Interviewer: The target is a DUF4286 family protein from Ignavibacteriota: MIRYNVSVSVPQDLVGEWESWMREKHIADVVATGKFISAQLWRVLEPESADSVQFSVEYTAENLAEYEEYRAKYAPALQADHTTIFGTRVTASRRVLSEIQQW

The starting antibody Fv, with each chain numbered sequentially, is: VH: EVQLVQSGAEVKKPGASVKVSCKASGYTFTKYMMSWVRQAPGQRLEWMGYIIRNDSMIKYNEKFTGRVTITRDTSASTAYMELSSLRSEDTAVYYCARTRPIVKDEDEDDGEYWGQGTLVTVSS VL: DIQMTQSPSSLSASVGDRVTITCRASQDVGKRLNWYQQKPGKAPKLLLYYASNLQSGVPSRFSGSGSGTDYTLTISSLQPEDFATYFCQQNLGSSYTFGGGTKVEIK

Predicted complex (target, then binder):
């Protein structure tokens, strides 16, 4: 299993709009590509930030090839959608993880 | 060959419900989203909602909140749209569609496919 | 919801004419804009997606352009089979919305 993690920093005044659009539209679009089998949206409780709320969006792909196809073929358009609505005020960083072991 | 075949035309009285079926073939049913769209006579198309890979990923147009239910039976490769508390302005042709994902990709084999439409007439 | 406004509502043209149809969104839709053709009694047919990408099997006389709020469908040389209603659709917002359509009639 491959985990695609998007860590997102959202200014307080945009949290409502960002969370709604993610829940109602964007995450569904990402899953609809067929490259991920599941998605989760998490609010980061610690550490806190004074001016922003941190979120973690976690997508699960069956294997690295599915993620790589997502990145090559689908990610540019989907990331552009986010930028169109939120510009540069919402920032994101990304990691791709392979599970070593589960207990 | 991808096909979407909808249930036949229906005549309903105000206050009733209607459930339109959409049987899919020619593709992996659970891999793609299914959208529901209606068109009243002489009017623009209206998106009603969709269901995708995960049954918890259902989105409705807020205009229909509380009246529309979108479901599917994956073992029968069939999607359903049920509209309750019918009014005369709900008279329309109802379509199911396997719409393109958001994809901008020359190699994508996914076309967009629409059912033939189901006329629902609401009259007293 | 993002409102979609098309113009003109109808037009008449001759076979071989260049036809241009416009669509304006109430906000930037980031090229998340489709064009459809619909003939009487038929389901809509996707012509263009992501503003300008031609759907497989659609003749190359159809093209799309635009960005932000303003988008254009062009038919470079109108054919008899192009008599139909054309409409745009945005899919950036939480709800998909459609334009009111442009009816193309052949003189």
């Amino acid at each position: 299993m491959i985990r695609y993690n998007v860590s997102v920093s959202v200014p307080q005044d945009l949290v409502g709009e960002w969370e709604s659009w993610m829940r109602e539209k964007h995450i569904a679009d990402v899953v609809a590509t067929g490259k991920f089998i599941s998605a989760q949206l998490w609010r980061v409780l610690e550490p806190e930030s004074a001016d922003s709320v941190q979120f973690s969006v976690e997508y699960t792909a069956e294997n690295l090839a599915e993620y790589e196809e997502y990145r090559a073929k689908y990610a540019p358009a989907l990331q552009a959608d986010h930028t169109t609505i939120f510009g540069t005020r919402v920032t994101a960083s990304r990691r791709v993880l392979s599970e070593i072991q589960q207990w | 060959e991808v096909q979407l075949v909808q249930s036949g035309a229906e005549v309903k009285k105000p206050g009733a419900s209607v459930k339109v079926s959409c049987k899919a073939s020619g593709y992996t049913f659970t891999k793609y989203m299914m959208s529901w769209v209606r068109q009243a006579p002489g009017q623009r198309l209206e998106w009603m909602g969709y269901i995708i890979r995960n049954d918890s990923m259902i989105k409705y147009n807020e205009k229909f909140t509380g009246r529309v239910t979108i479901t599917r039976d994956t073992s029968a490769s069939t999607a359903y749209m049920e509209l309750s508390s019918l009014r005369s302005e709900d008279t329309a042709v109802y379509y199911c569609a396997r719409t393109r994902p958001i994809v901008k990709d020359e190699d994508e084999d996914d076309g967009e496919y629409w059912g033939q439409g189901t006329l629902v007439t609401v009259s007293s | 919801d993002i409102q979609m406004t098309q113009s003109p509502s109808s037009l008449s043209a001759s076979v071989g004419d260049r036809v241009t149809i416009t669509c304006r969104a109430s906000q930037d839709v980031g090229k998340r804009l489709n064009w459809y053709q619909q003939k009487p009694g038929k389901a809509p047919k996707l012509l263009l997606y992501y503003a300008s990408n031609l759907q497989s099997g659609v003749p190359s006389r159809f093209s799309g352009s635009g960005s932000g709020t303003d988008y254009t469908l062009t038919i470079s040389s109108l054919q008899p089979e192009d008599f139909a209603t054309y409409f745009c659709q945005q899919n950036l917002g939480s709800s998909y919305t459609f334009g009111g359509g442009t009816k193309v009639e052949i003189k």

Designer: All structures and binding effects here are model predictions, not experimental findings.

Interviewer: Heavy-chain I52 packs against target A28 and V31, while light-chain R32 forms salt bridges with target D29 and D81, near K25. Could I52L with R32W weaken the interaction?

Designer: Yes, it is predicted to weaken it greatly, and no reliable pose emerges. Tryptophan cannot replace those salt bridges, though leucine may share the blame.

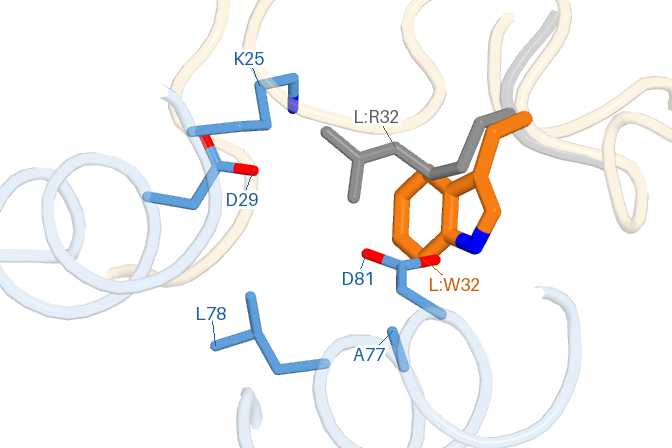
Light-chain R32W overlaid on the earlier pose near target D29 and D81, with the old side chain gray, the new orange and target residues blue. Here and below, any dashes link polar atoms that lie close in one sampled model; some don't hold up in repeat predictions, and the text doesn't count them.

Interviewer: Heavy-chain D105 rests against target K73. Light-chain L92 packs against target D81, T84 and I85, and its backbone hydrogen-bonds to W21. With D105E and L92G, is binding stronger or weaker?

Designer: Much weaker, by prediction, with no dependable pose. Glycine removes leucine's packing surface, a plausible cause, but the substitutions aren't separated.

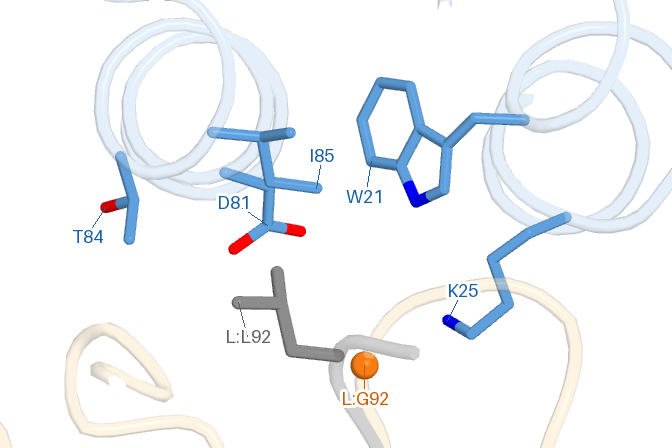
Light-chain L92G overlaid on the earlier pose near target W21, D81, T84 and I85.

Interviewer: Heavy-chain R53 lies against target V31 and G34 and hydrogen-bonds to the G34 and F36 backbone. Could R53I boost binding?

Designer: No, it is predicted to reduce binding sharply, leaving the pose uncertain. Isoleucine may lack the reach and polarity this spot needs.

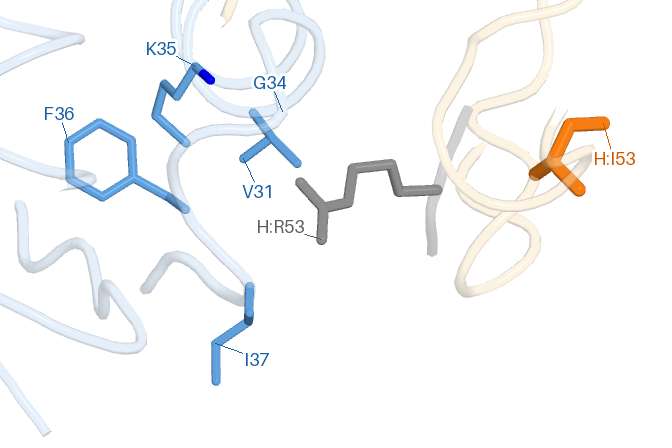
Heavy-chain R53I overlaid on the earlier pose near target V31, G34 and F36.

Interviewer: Heavy-chain I102, in CDR-H3, packs against target L78. Is I102T a gain-of-affinity substitution?

Designer: Yes, predicted affinity improves greatly, and this becomes the baseline. Threonine hydrogen-bonds to target K25 and packs against D29, so a small polar residue seems to suit these charged neighbours. Heavy-chain D105 also reaches target T33, while heavy-chain Y50 and I52 lose their packing on A28.

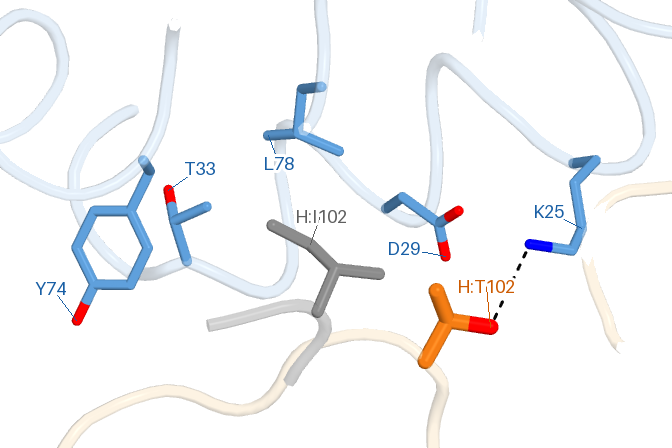
Heavy-chain I102T near target K25, D29 and L78.

Interviewer: Heavy-chain R53 now only grazes target A32, and light-chain R32 keeps its salt bridge with target D81. What are R53K and R32K together likely to do?

Designer: They are expected to diminish binding severely. K53 hydrogen-bonds to the target F36 backbone and K32 keeps the bridge, but heavy-chain T102 loses target K25 and D29. That loss may be the cost, whichever lysine causes it.

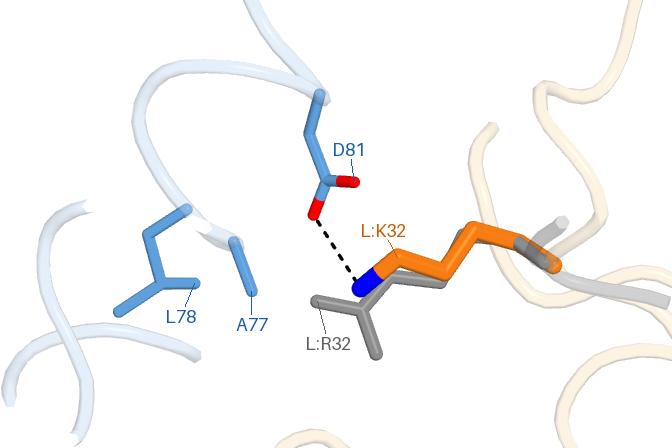
Light-chain R32K near target A77, L78 and D81.

Interviewer: Light-chain S94 brushes target S20, W21, E24 and K25. Would you expect S94P to help engagement?

Designer: No, predicted engagement seems unaffected, so the baseline stays. Proline also just skims W21, E24 and K25, apparently adding little.

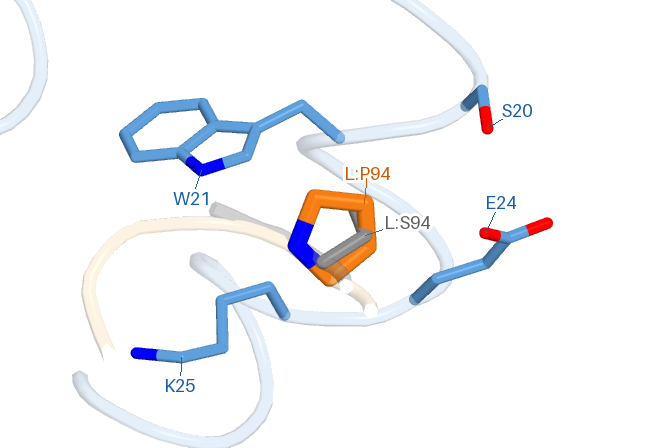
Light-chain S94P near target S20, W21, E24 and K25.

Interviewer: Heavy-chain I52 has only faint contact with target A28, as does light-chain G93 with target W21 and K25. Could I52V with G93F weaken the interaction?

Designer: Unlikely; the pair is predicted to strengthen it, and both join the baseline. V52 packs against target V31 and A32, and F93 against I85. Heavy-chain Y50 and K59 settle onto target A28, giving up polar contacts with E24, and K59 hydrogen-bonds to the target R23 backbone. Better hydrophobic packing may explain the gain, though neither substitution can be credited alone.

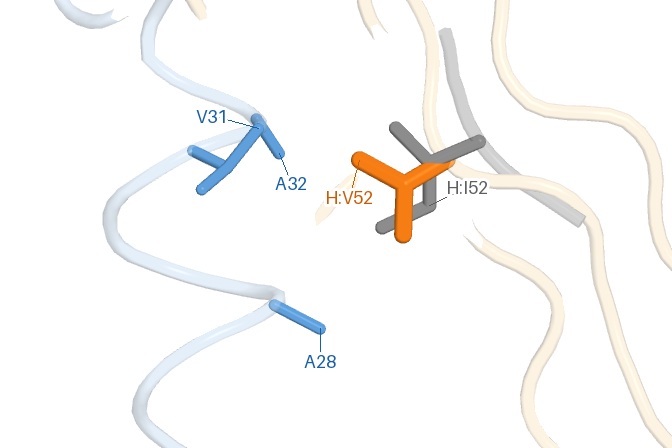
Heavy-chain I52V near target A28, V31 and A32, with the old binder overlaid on the new pose.

Interviewer: Light-chain R32 still pairs with target D81. With R32K alone, is binding stronger or weaker?

Designer: Far weaker, the model predicts. The bridge survives, but lysine sits near the like-charged target K25. Heavy-chain T102 loses its hydrogen bond to K25, and heavy-chain K59 loses target R23 and A28. Positive charge alone seems insufficient; arginine's shape probably matters.

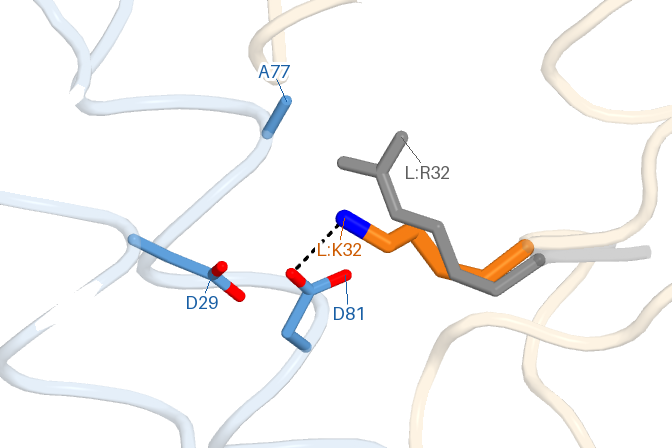
Light-chain R32K near target D29, A77 and D81.

Interviewer: Light-chain L92 still contacts target W21, D81, T84 and I85. Could L92Y boost binding?

Designer: No, computed binding drops drastically, and no trustworthy pose is found. Tyrosine may be too bulky. Together with the glycine mutant, this suggests a site sized for leucine.

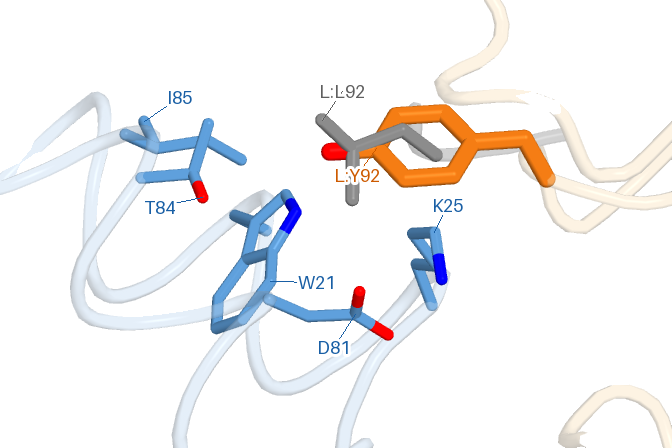
Light-chain L92Y near target W21, D81, T84 and I85.

Interviewer: On this baseline, heavy-chain R53 only skims target V31, A32 and G34. Is R53I a gain-of-affinity substitution here?

Designer: No, predicted affinity again falls steeply, and the pose is unresolved. Such light contacts don't explain so large a loss.

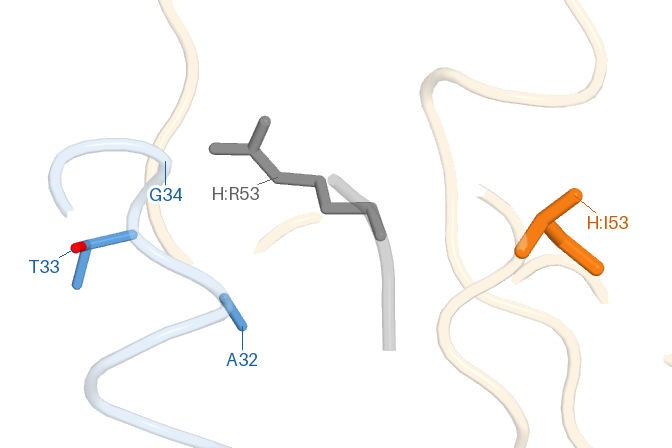
Heavy-chain R53I overlaid on the earlier pose near target A32, T33 and G34.

Interviewer: Heavy-chain D55, in CDR-H2, has no lasting target contact. What's D55A likely to do?

Designer: Likely nothing, by prediction, so the baseline stands. Alanine makes no steady contact either. Heavy-chain D105 loses a hydrogen bond to target Y74 but also moves away from the like-charged E69, which may balance out.

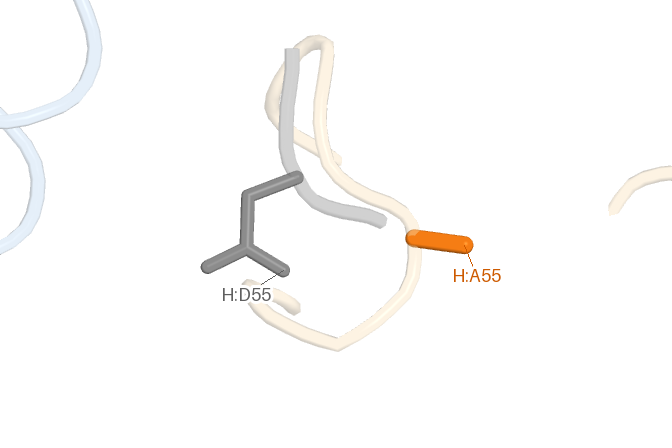
Heavy-chain D55A, with the old binder overlaid on the new pose and no target residue close enough to draw.

Interviewer: With heavy-chain D55 off the interface and light-chain G30 grazing target T84, would you expect D55E plus G30D to help?

Designer: No, the pair is expected to hinder engagement badly, and no convincing pose forms. Since position 55 tolerates alanine, I suspect G30D, which could strain CDR-L1 or repel target D81, but that isn't isolated.

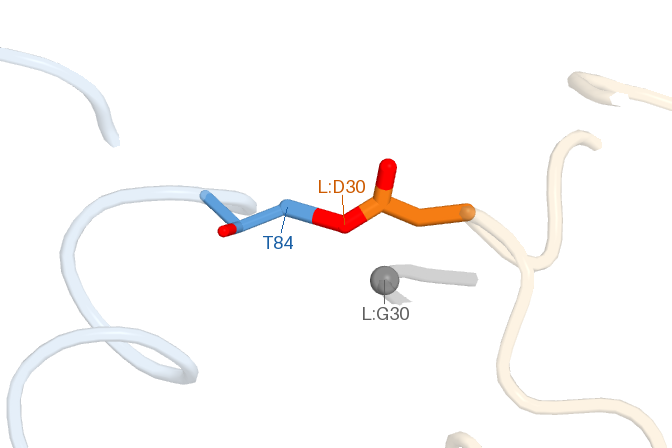
Light-chain G30D near target T84.

Interviewer: Heavy-chain T102 now hydrogen-bonds to both target K25 and D29. Could T102F weaken the interaction?

Designer: Yes, the modelled interaction is weaker. Phenylalanine packs against D29 and L78 but forms neither hydrogen bond, and heavy-chain V103 loses target L78. As with isoleucine, hydrophobic contact seems a poor substitute for the hydroxyl.

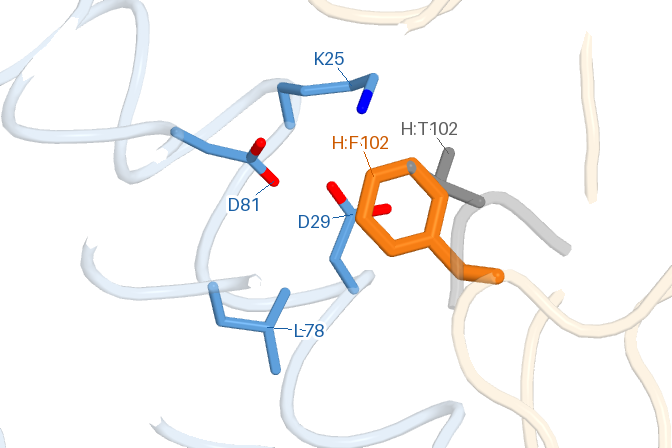
Heavy-chain T102F near target K25, D29 and L78.

Interviewer: Heavy-chain D105 forms a salt bridge with target K35 and a hydrogen bond with Y74, close to E69. Light-chain F93 packs against target I85. With D105V and F93G, is binding stronger or weaker?

Designer: Predicted to be much weaker. Valine trades those polar contacts for packing on target T33, and glycine lets go of I85. Heavy-chain CDR-H2 also loses packing on target A28 and A32. Either substitution could be responsible.

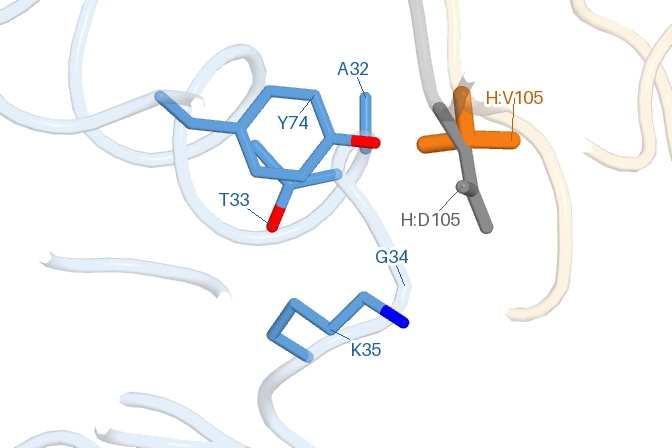
Heavy-chain D105V near target T33, K35 and Y74.

Interviewer: Light-chain S94 now packs against target E24. Could S94D boost binding?

Designer: No, it is expected to reduce binding substantially. Aspartate packs against E24 and K25, placing its negative charge beside E24's, while heavy-chain K59 loses target A28. Neutral proline was tolerated earlier, so repulsion is the probable cause.

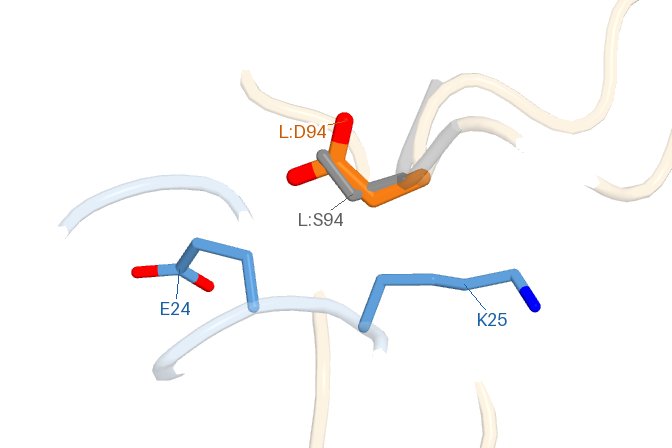
Light-chain S94D near target E24 and K25.

Interviewer: Heavy-chain K104 makes only glancing contact with target Y74. Is K104A a gain-of-affinity substitution?

Designer: Yes, predicted affinity improves, and it enters the baseline. Alanine hardly touches Y74 either, but neighbouring heavy-chain V103 gains packing on target A77. Removing a long, charged side chain may let the loop settle closer.

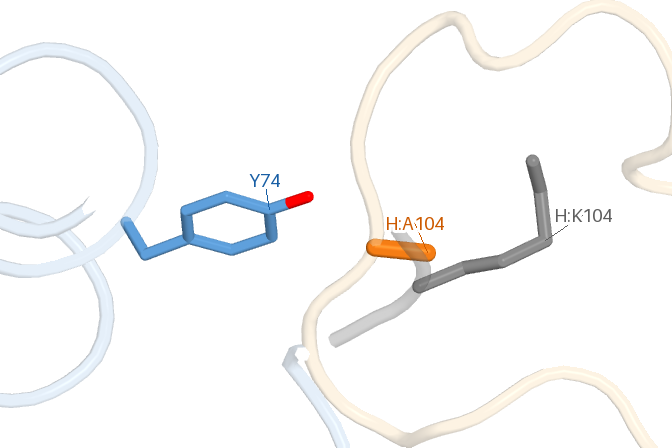
Heavy-chain K104A near target Y74.

Interviewer: Which design comes out best overall?

Designer: The one carrying heavy-chain I52V, I102T and K104A with light-chain G93F. It is predicted to bind far better than the start, with a confidently modelled interface.

Its sequence is: VH: EVQLVQSGAEVKKPGASVKVSCKASGYTFTKYMMSWVRQAPGQRLEWMGYIVRNDSMIKYNEKFTGRVTITRDTSASTAYMELSSLRSEDTAVYYCARTRPTVADEDEDDGEYWGQGTLVTVSS VL: DIQMTQSPSSLSASVGDRVTITCRASQDVGKRLNWYQQKPGKAPKLLLYYASNLQSGVPSRFSGSGSGTDYTLTISSLQPEDFATYFCQQNLFSSYTFGGGTKVEIK

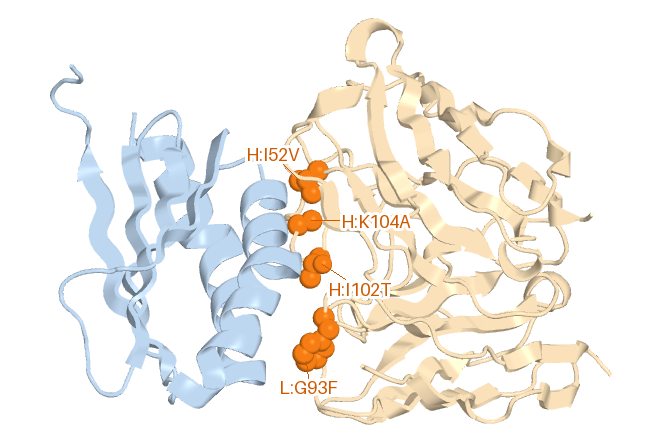
The final complex, with the target pale blue, the binder pale orange and side chains that differ from the start as orange spheres.

Interviewer: What does this target want from a binder?

Designer: The predictions favor hydrophobic packing on a mostly helical surface, with a few well-placed polar groups. Heavy-chain Y50, V52, M57 and K59 cover target A28, V31 and A32, and heavy-chain V103 covers Y74, A77 and L78. Light-chain L92 and F93 meet the patch around target I85.

Target K25 and D29 suit a small hydroxyl-bearing residue at heavy-chain 102, with light-chain N91 and Y96 also holding K25. Target D81 pairs best with arginine at light-chain 32. The predictions also favor keeping heavy-chain R53, beside target A32 and G34, and having a small residue at heavy-chain 104. Less certainly, they favor heavy-chain D105, which ends up paired with target K73, and light-chain G30.

They argue against isoleucine at heavy-chain 53, large hydrophobic residues at heavy-chain 102, lysine at light-chain 32, tyrosine at light-chain 92, and negative charge at light-chain 94, next to target E24.